# Antibody substitutions against a DUF3572 domain-containing protein

The target is a DUF3572 domain-containing protein from Alphaproteobacteria.

Target sequence: MKAEEAETIAIRALAFIASDPEALNGFLRMTGIAPETLAPRAGDPEILGGVLDFLLGNESRLLAFSESEGLDPRLPAAARRALPGADIGDEWSGA

Starting heavy (HC) and light (LC) variable domains, each numbered sequentially: VH: EVQLVESGGGLVQPGGSLRLSCAASGFTISDQTMSWVRQAPGKGLEWVATIKGGRGSTYYLDSVKGRFTISRDSSKNTLYLQMNSLRAEDTAVYYCAPNQGGVPDYWGQGTLVTVSS VL: DIQMTQSPSSLSASVGDRVTITCKASQNIFLSLAWYQQKPGKAPKTLIYLVTILETGVPSRFSGSGSGTDFTLTISSLQPEDFATYFCLQNIIGLKTFGQGTKVEIK

Predicted complex (target, then binder):
């Protein structure tokens, strides 16, 4: 999967999460991101990787996102591997 | 390649009914969250109803709840809005749109509904 | 209900001007804010979502900023094709609310 395609999937995932305050608060707690800094950084690949990590950590939320967007539920995992912080030689993984 | 064509609008008396259709091509309508948005002549945009992809949970603007029903038919790849007990304030152009990430993304051309005695 | 209030209701500007349009939410909507452009007789077109993310094909002269309750759409150098009405939309679960619109007229 190309990085550009992965970023698009992750941006759609962020929009899905942001429309649900409980999900958004869960994401902010998991990542420690200050809410006021999220919008200026919404396109940053590191932020987008964290969005997919949050989504992939909850099967119900992953399936709800995939269903809502008409996506194969395996695509978010493929997208995560194409973004920074994946397990492919990356020494950074969060925080 | 995504195309949405609304139809079924027209002139109707108060208290009457209409069924709007939105024929989709380029994607499977039941896989997408779909919305109806309306615009009264010379006025702004107003969200009316949403049906989520998959299981099809529905959400409505308070002023249309109980009068309007959003639905879809997967075999025809078509979204519907059944409008009952129509009122003058329902007069508008009605658009259908898929919601990507919770926002309307592509819009049809609209169909005009006029509620007038 | 979350109410969205746009300012100004209309404006006139010259080609090349910097134009700003504001949208205020009656309560915190986090980053669930989008901007739409509508030309006369046409369906609306998405410009920006998640406050700052440009939709594919939208010129880079459009930008969005803000958070929480106060949001801004900026056109850095107005072009003749930017004559339109602009709407904000909040998209918190259960209810979607548009602002009343801002009409941009080119002198």

All complexes here are computer models, and all binding outcomes are predictions rather than measurements.

## LC I92L

Compared with the starting design, the binder carrying LC I92L shows a large predicted loss of affinity. LC I92 rests against target P21, and isoleucine's shape may matter there, though the variant cannot be placed reliably enough to tell.

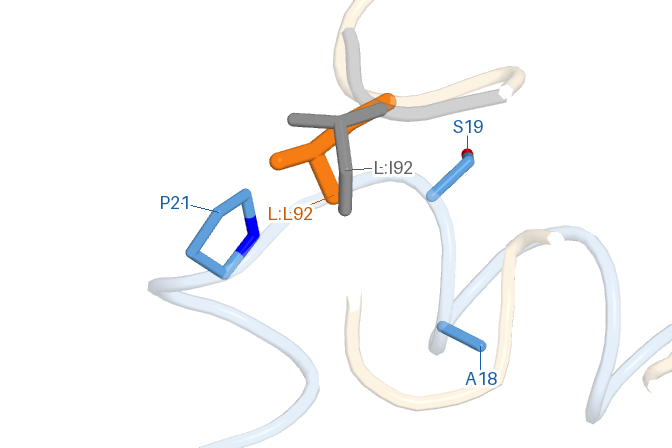
LC I92L near target A18, S19 and P21, with the old side chain gray, the new orange and the target blue. Here and below, any dashes link polar atoms that lie close in one sampled model; the text follows the consensus of the predictions, so the two can differ.

## HC D31S, HC Q100D and LC T52A

I'd call HC D31S, HC Q100D and LC T52A together a predicted loser. Originally, HC D31, HC Q100 and LC T52 hydrogen-bond to target G70, R12 and A39, respectively. Alanine lacks the hydroxyl that bonds to A39's backbone, but the variant's position is uncertain and no substitution can be singled out.

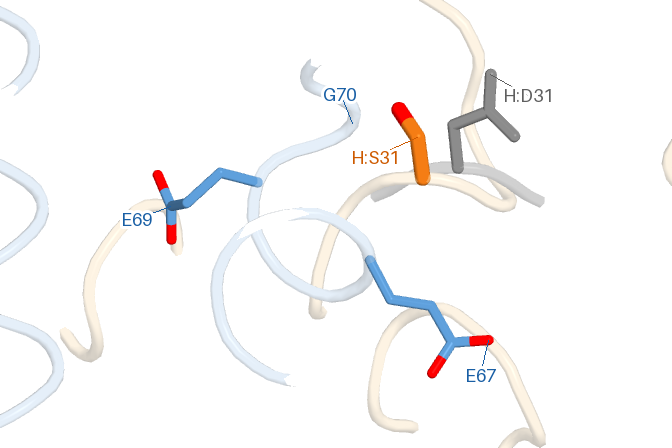
HC D31S, overlaid on the earlier pose, near target E67, E69 and G70.

## HC R55K, LC I53Y and LC N91E

The form with HC R55K, LC I53Y and LC N91E is predicted to perform far worse than the starting design. LC I53 lies against target I11 and A42, while HC R55 and LC N91 only graze target E67 and S19. Without a dependable model of the variant, the cause stays open.

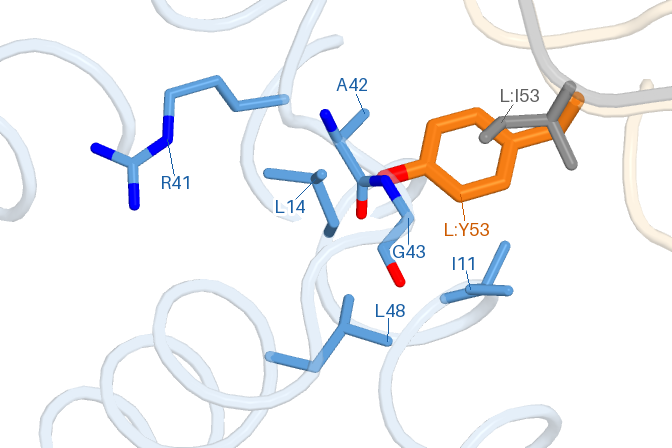
LC I53Y, overlaid on the earlier pose, near target I11, A42 and G43.

## LC L31F

If LC L31F is made, the binder is expected to bind worse. LC L31 nestles among target A18, L38 and A39. A rigid ring may be too bulky for this hydrophobic patch, although the variant's placement is uncertain.

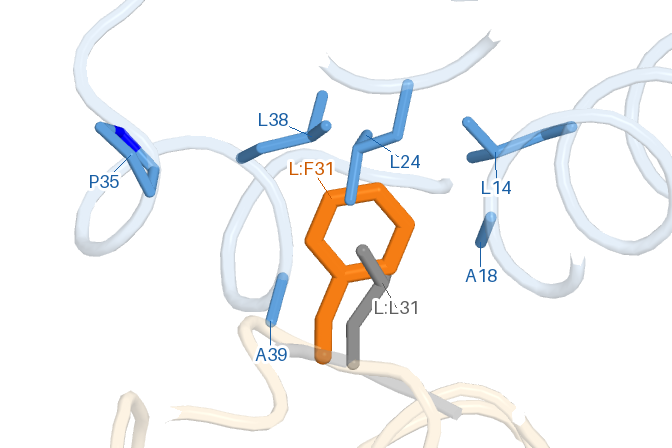
LC L31F near target A18, L24, L38 and A39.

## HC D31S, LC I53L and LC I93K

Relative to the start, the binder carrying HC D31S, LC I53L and LC I93K shows a large predicted gain in affinity and becomes the best design so far.

HC S31 keeps the backbone hydrogen bond to target G70, and LC L53 still covers target I11 and A42. LC K93 retains the backbone bond to target S19, but leans on P21 instead of S19 and D20. LC S32 loses its bond to target A18. Lysine may suit this acidic neighborhood, but the contacts do not reveal which substitution helps.

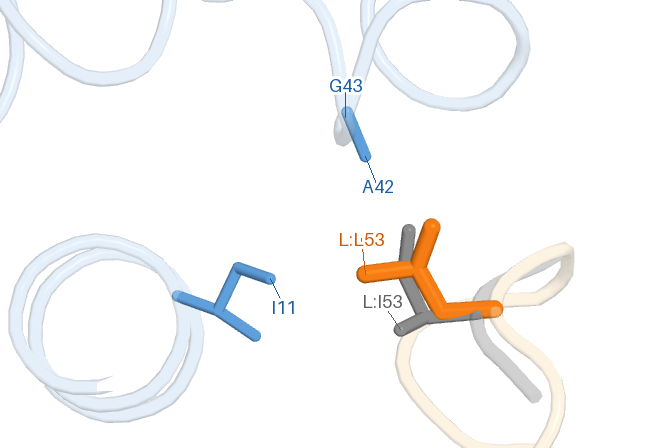
LC I53L near target I11, A42 and G43.

## LC L53R

I'd call LC L53R a predicted loser by a wide margin. Arginine puts a charge where leucine meets the nonpolar target residues I11 and A42. That is a plausible mismatch, though the variant yields no trustworthy pose.

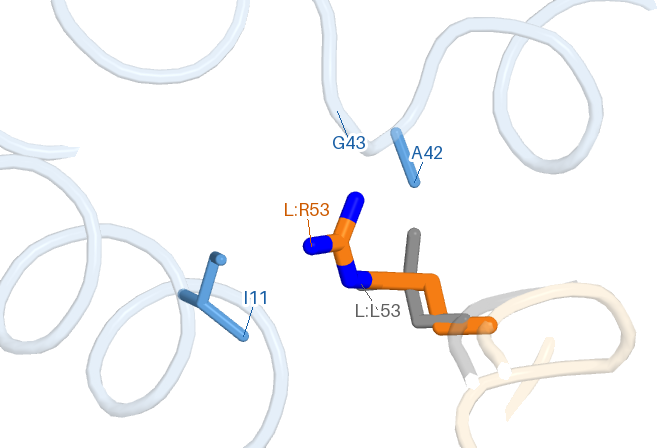
LC L53R near target I11, A42 and G43.

## LC F30W, L31F and L50I

The form with LC F30W, L31F and L50I is predicted to perform far worse than the best design so far. LC W30 keeps target L24 but trades P21 for N25. LC F31 loses target A18, while LC I50 preserves contact with target L14 and A15. Larger rings may fit poorly, and a new salt bridge from HC R55 to target E67 evidently does not compensate.

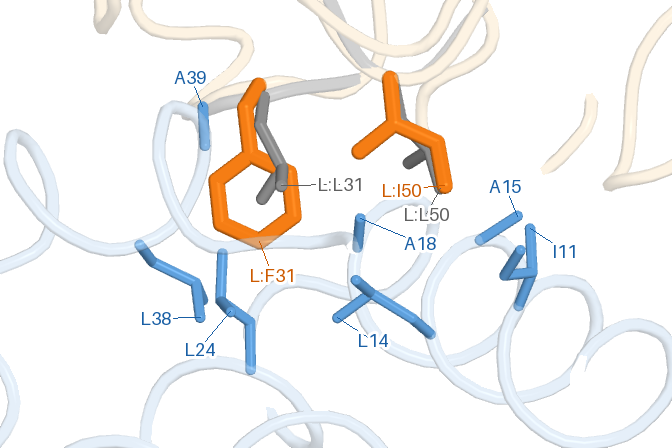
LC L31F and L50I near target L14, A15, A18, L24, L38 and A39.

## HC T33A and LC V51L

If HC T33A and LC V51L are made, the binder is expected to bind worse. HC 33 loses its light touch on target S68, while LC 51 still meets target A39. HC S31 swaps its hydrogen bond from target G70 to R12, and HC K52 and G53 pick up target S68. These mixed changes do not clearly explain the loss.

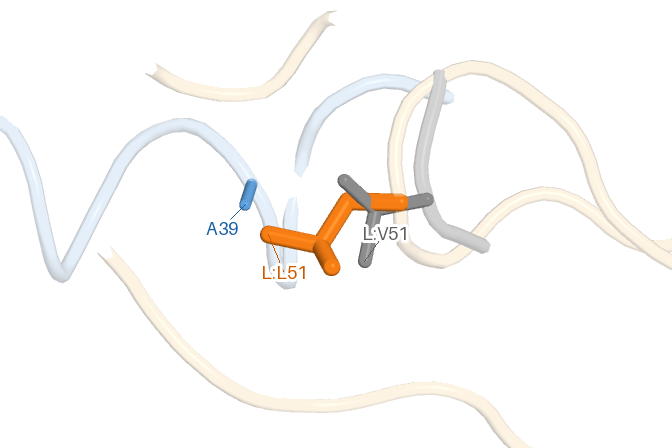
LC V51L beside target A39.

## LC F30G

Compared with the best design so far, the binder carrying LC F30G shows a large predicted loss of affinity. Glycine cannot replace the ring's contacts with target P21 and L24, and neighboring LC L31 loses target A18 and L24 too. The phenylalanine appears to anchor this loop.

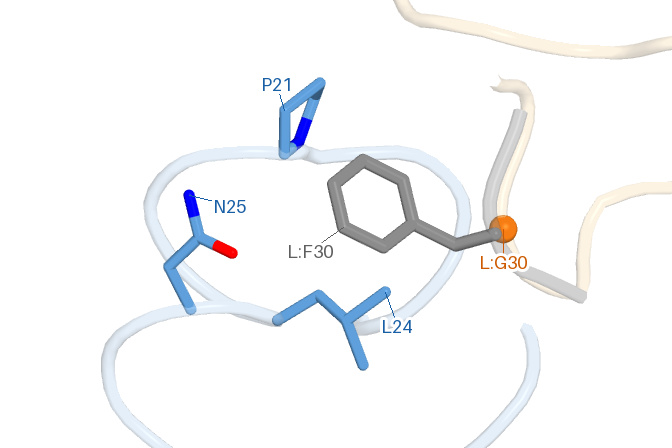
LC F30G near target P21, L24 and N25.

## LC L31I

I'd call LC L31I a predicted winner, and it carries forward. Isoleucine keeps target A18, L38 and A39 and reaches L14 in place of L24. HC T33 also gains a backbone hydrogen bond to target S68. Since phenylalanine fares worse here, the patch seems to reward shape over bulk.

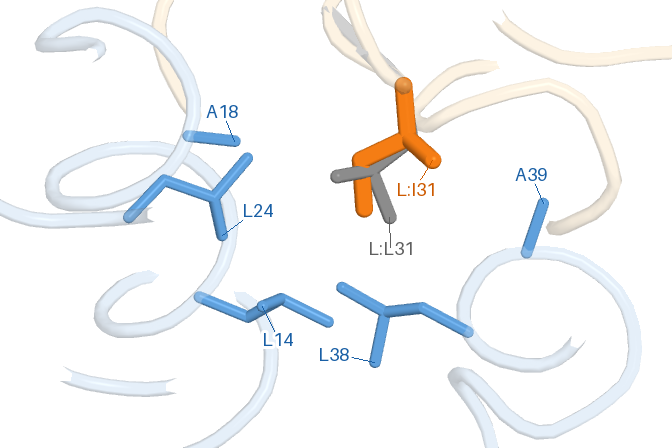
LC L31I near target L14, A18, L24, L38 and A39.

## HC Q100Y and LC L53F

The form with HC Q100Y and LC L53F is predicted to perform worse than the best design so far. HC 100 only brushes target R12 and E69, before and after. LC F53 adds target G43 to I11 and A42. The contacts leave the loss unexplained: touching more residues need not mean fitting better.

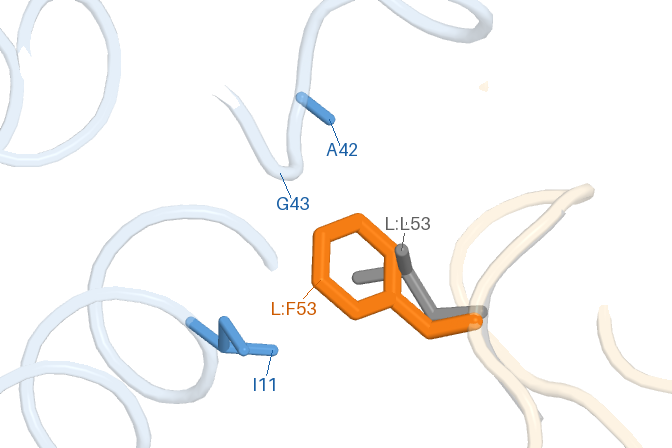
LC L53F near target I11, A42 and G43.

## HC G54S and G101H

If HC G54S and G101H are made, the binder is expected to bind better, so both are kept. Each glycine makes only glancing contact. Now HC S54 forms a backbone hydrogen bond with target E67, and HC H101 lays its ring against target I11 and R12.

HC R55 also settles against target E67 and LC F30 reaches target N25, while HC T33 loses hydrogen bonds to target S68. The new side chains may fill space and steady their loops, but their contributions cannot be separated.

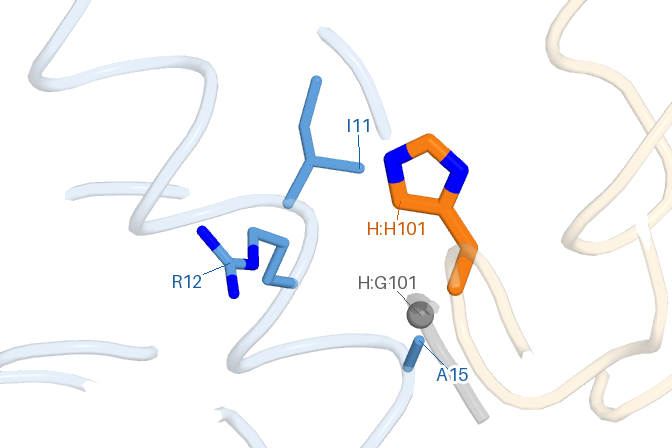
HC G101H near target I11, R12 and A15.

## LC S32R

Compared with the best design so far, the binder carrying LC S32R shows a large predicted loss of affinity. The small serine just skims target A18 and S19. Arginine may have no room there, though no reliable pose confirms this.

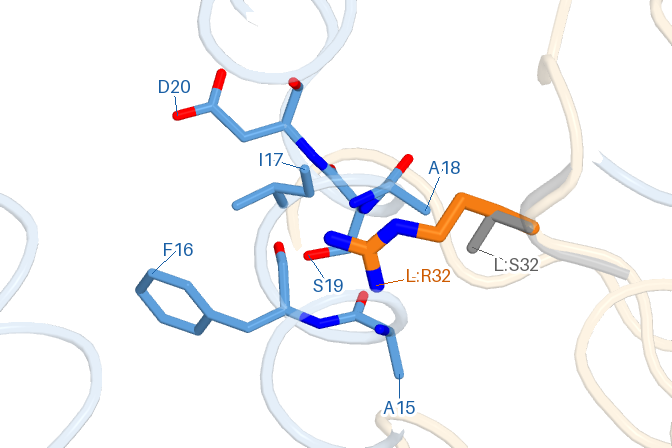
LC S32R, overlaid on the earlier pose, near target A15, A18 and S19.

## LC K93P

I'd call LC K93P a heavy loser in the predictions. Proline touches target S19 and D20 but loses P21 and the backbone hydrogen bond to S19. Both isoleucine and lysine make that bond, so proline's missing backbone NH is a likely cause. LC S32 regains its bond to target A18, while LC F30 loses target N25.

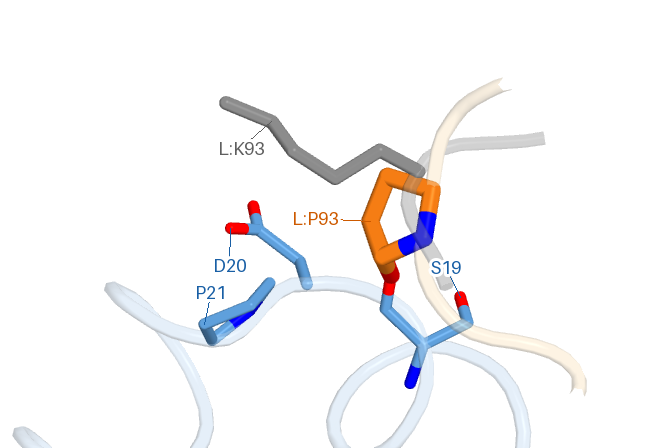
LC K93P near target S19, D20 and P21.

## LC L95K

The LC L95K form is predicted to perform on a par with the best design so far, and is not kept. Neither side chain makes lasting contact with the target, which probably explains the tolerance.

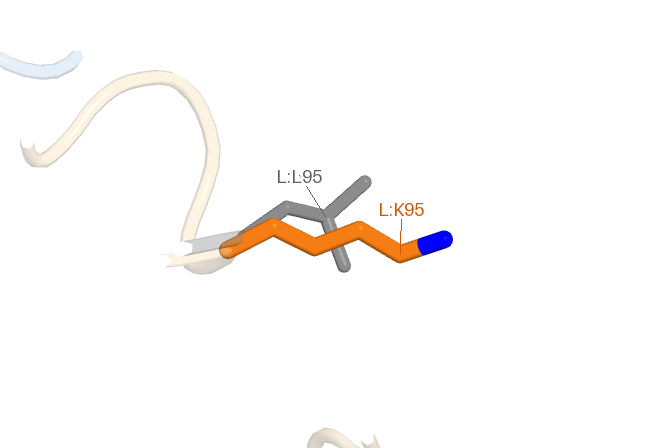
LC L95K, with no target residue close enough to draw.

## The resulting design

The best design overall carries HC D31S, G54S and G101H with LC L31I, I53L and I93K. It has a confidently modeled interface and is predicted to bind far better than the start.

Final sequences: VH: EVQLVESGGGLVQPGGSLRLSCAASGFTISSQTMSWVRQAPGKGLEWVATIKGSRGSTYYLDSVKGRFTISRDSSKNTLYLQMNSLRAEDTAVYYCAPNQHGVPDYWGQGTLVTVSS VL: DIQMTQSPSSLSASVGDRVTITCKASQNIFISLAWYQQKPGKAPKTLIYLVTLLETGVPSRFSGSGSGTDFTLTISSLQPEDFATYFCLQNIKGLKTFGQGTKVEIK

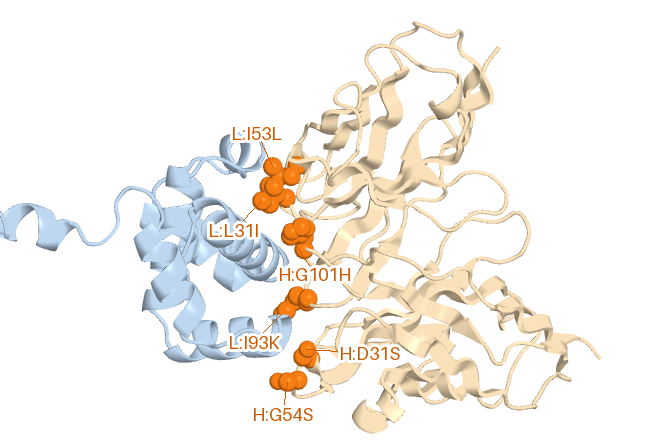
The final complex, with the target pale blue, the binder pale orange and substituted side chains as orange spheres.

## What this target wants

The predictions favor a closely fitted hydrophobic light-chain surface: phenylalanine at LC 30 against target P21 and L24, isoleucine at LC 31 among target L14, A18, L38 and A39, and isoleucine at LC 92 beside target P21. LC L50 covers target L14 and A15, and an aliphatic residue at LC 53 suits target I11 and A42.

Around this core, they favor a small residue at LC 32 and hydrogen bonds from LC K93 and T52 to the backbone of target S19 and A39. On the heavy chain, S54 and H101 are favored as a pair, meeting target E67 and I11/R12 respectively, while HC R55 forms a salt bridge with E67.

They disfavor glycine at LC 30, phenylalanine at LC 31, arginine at LC 32 or 53, leucine at LC 92 and proline at LC 93.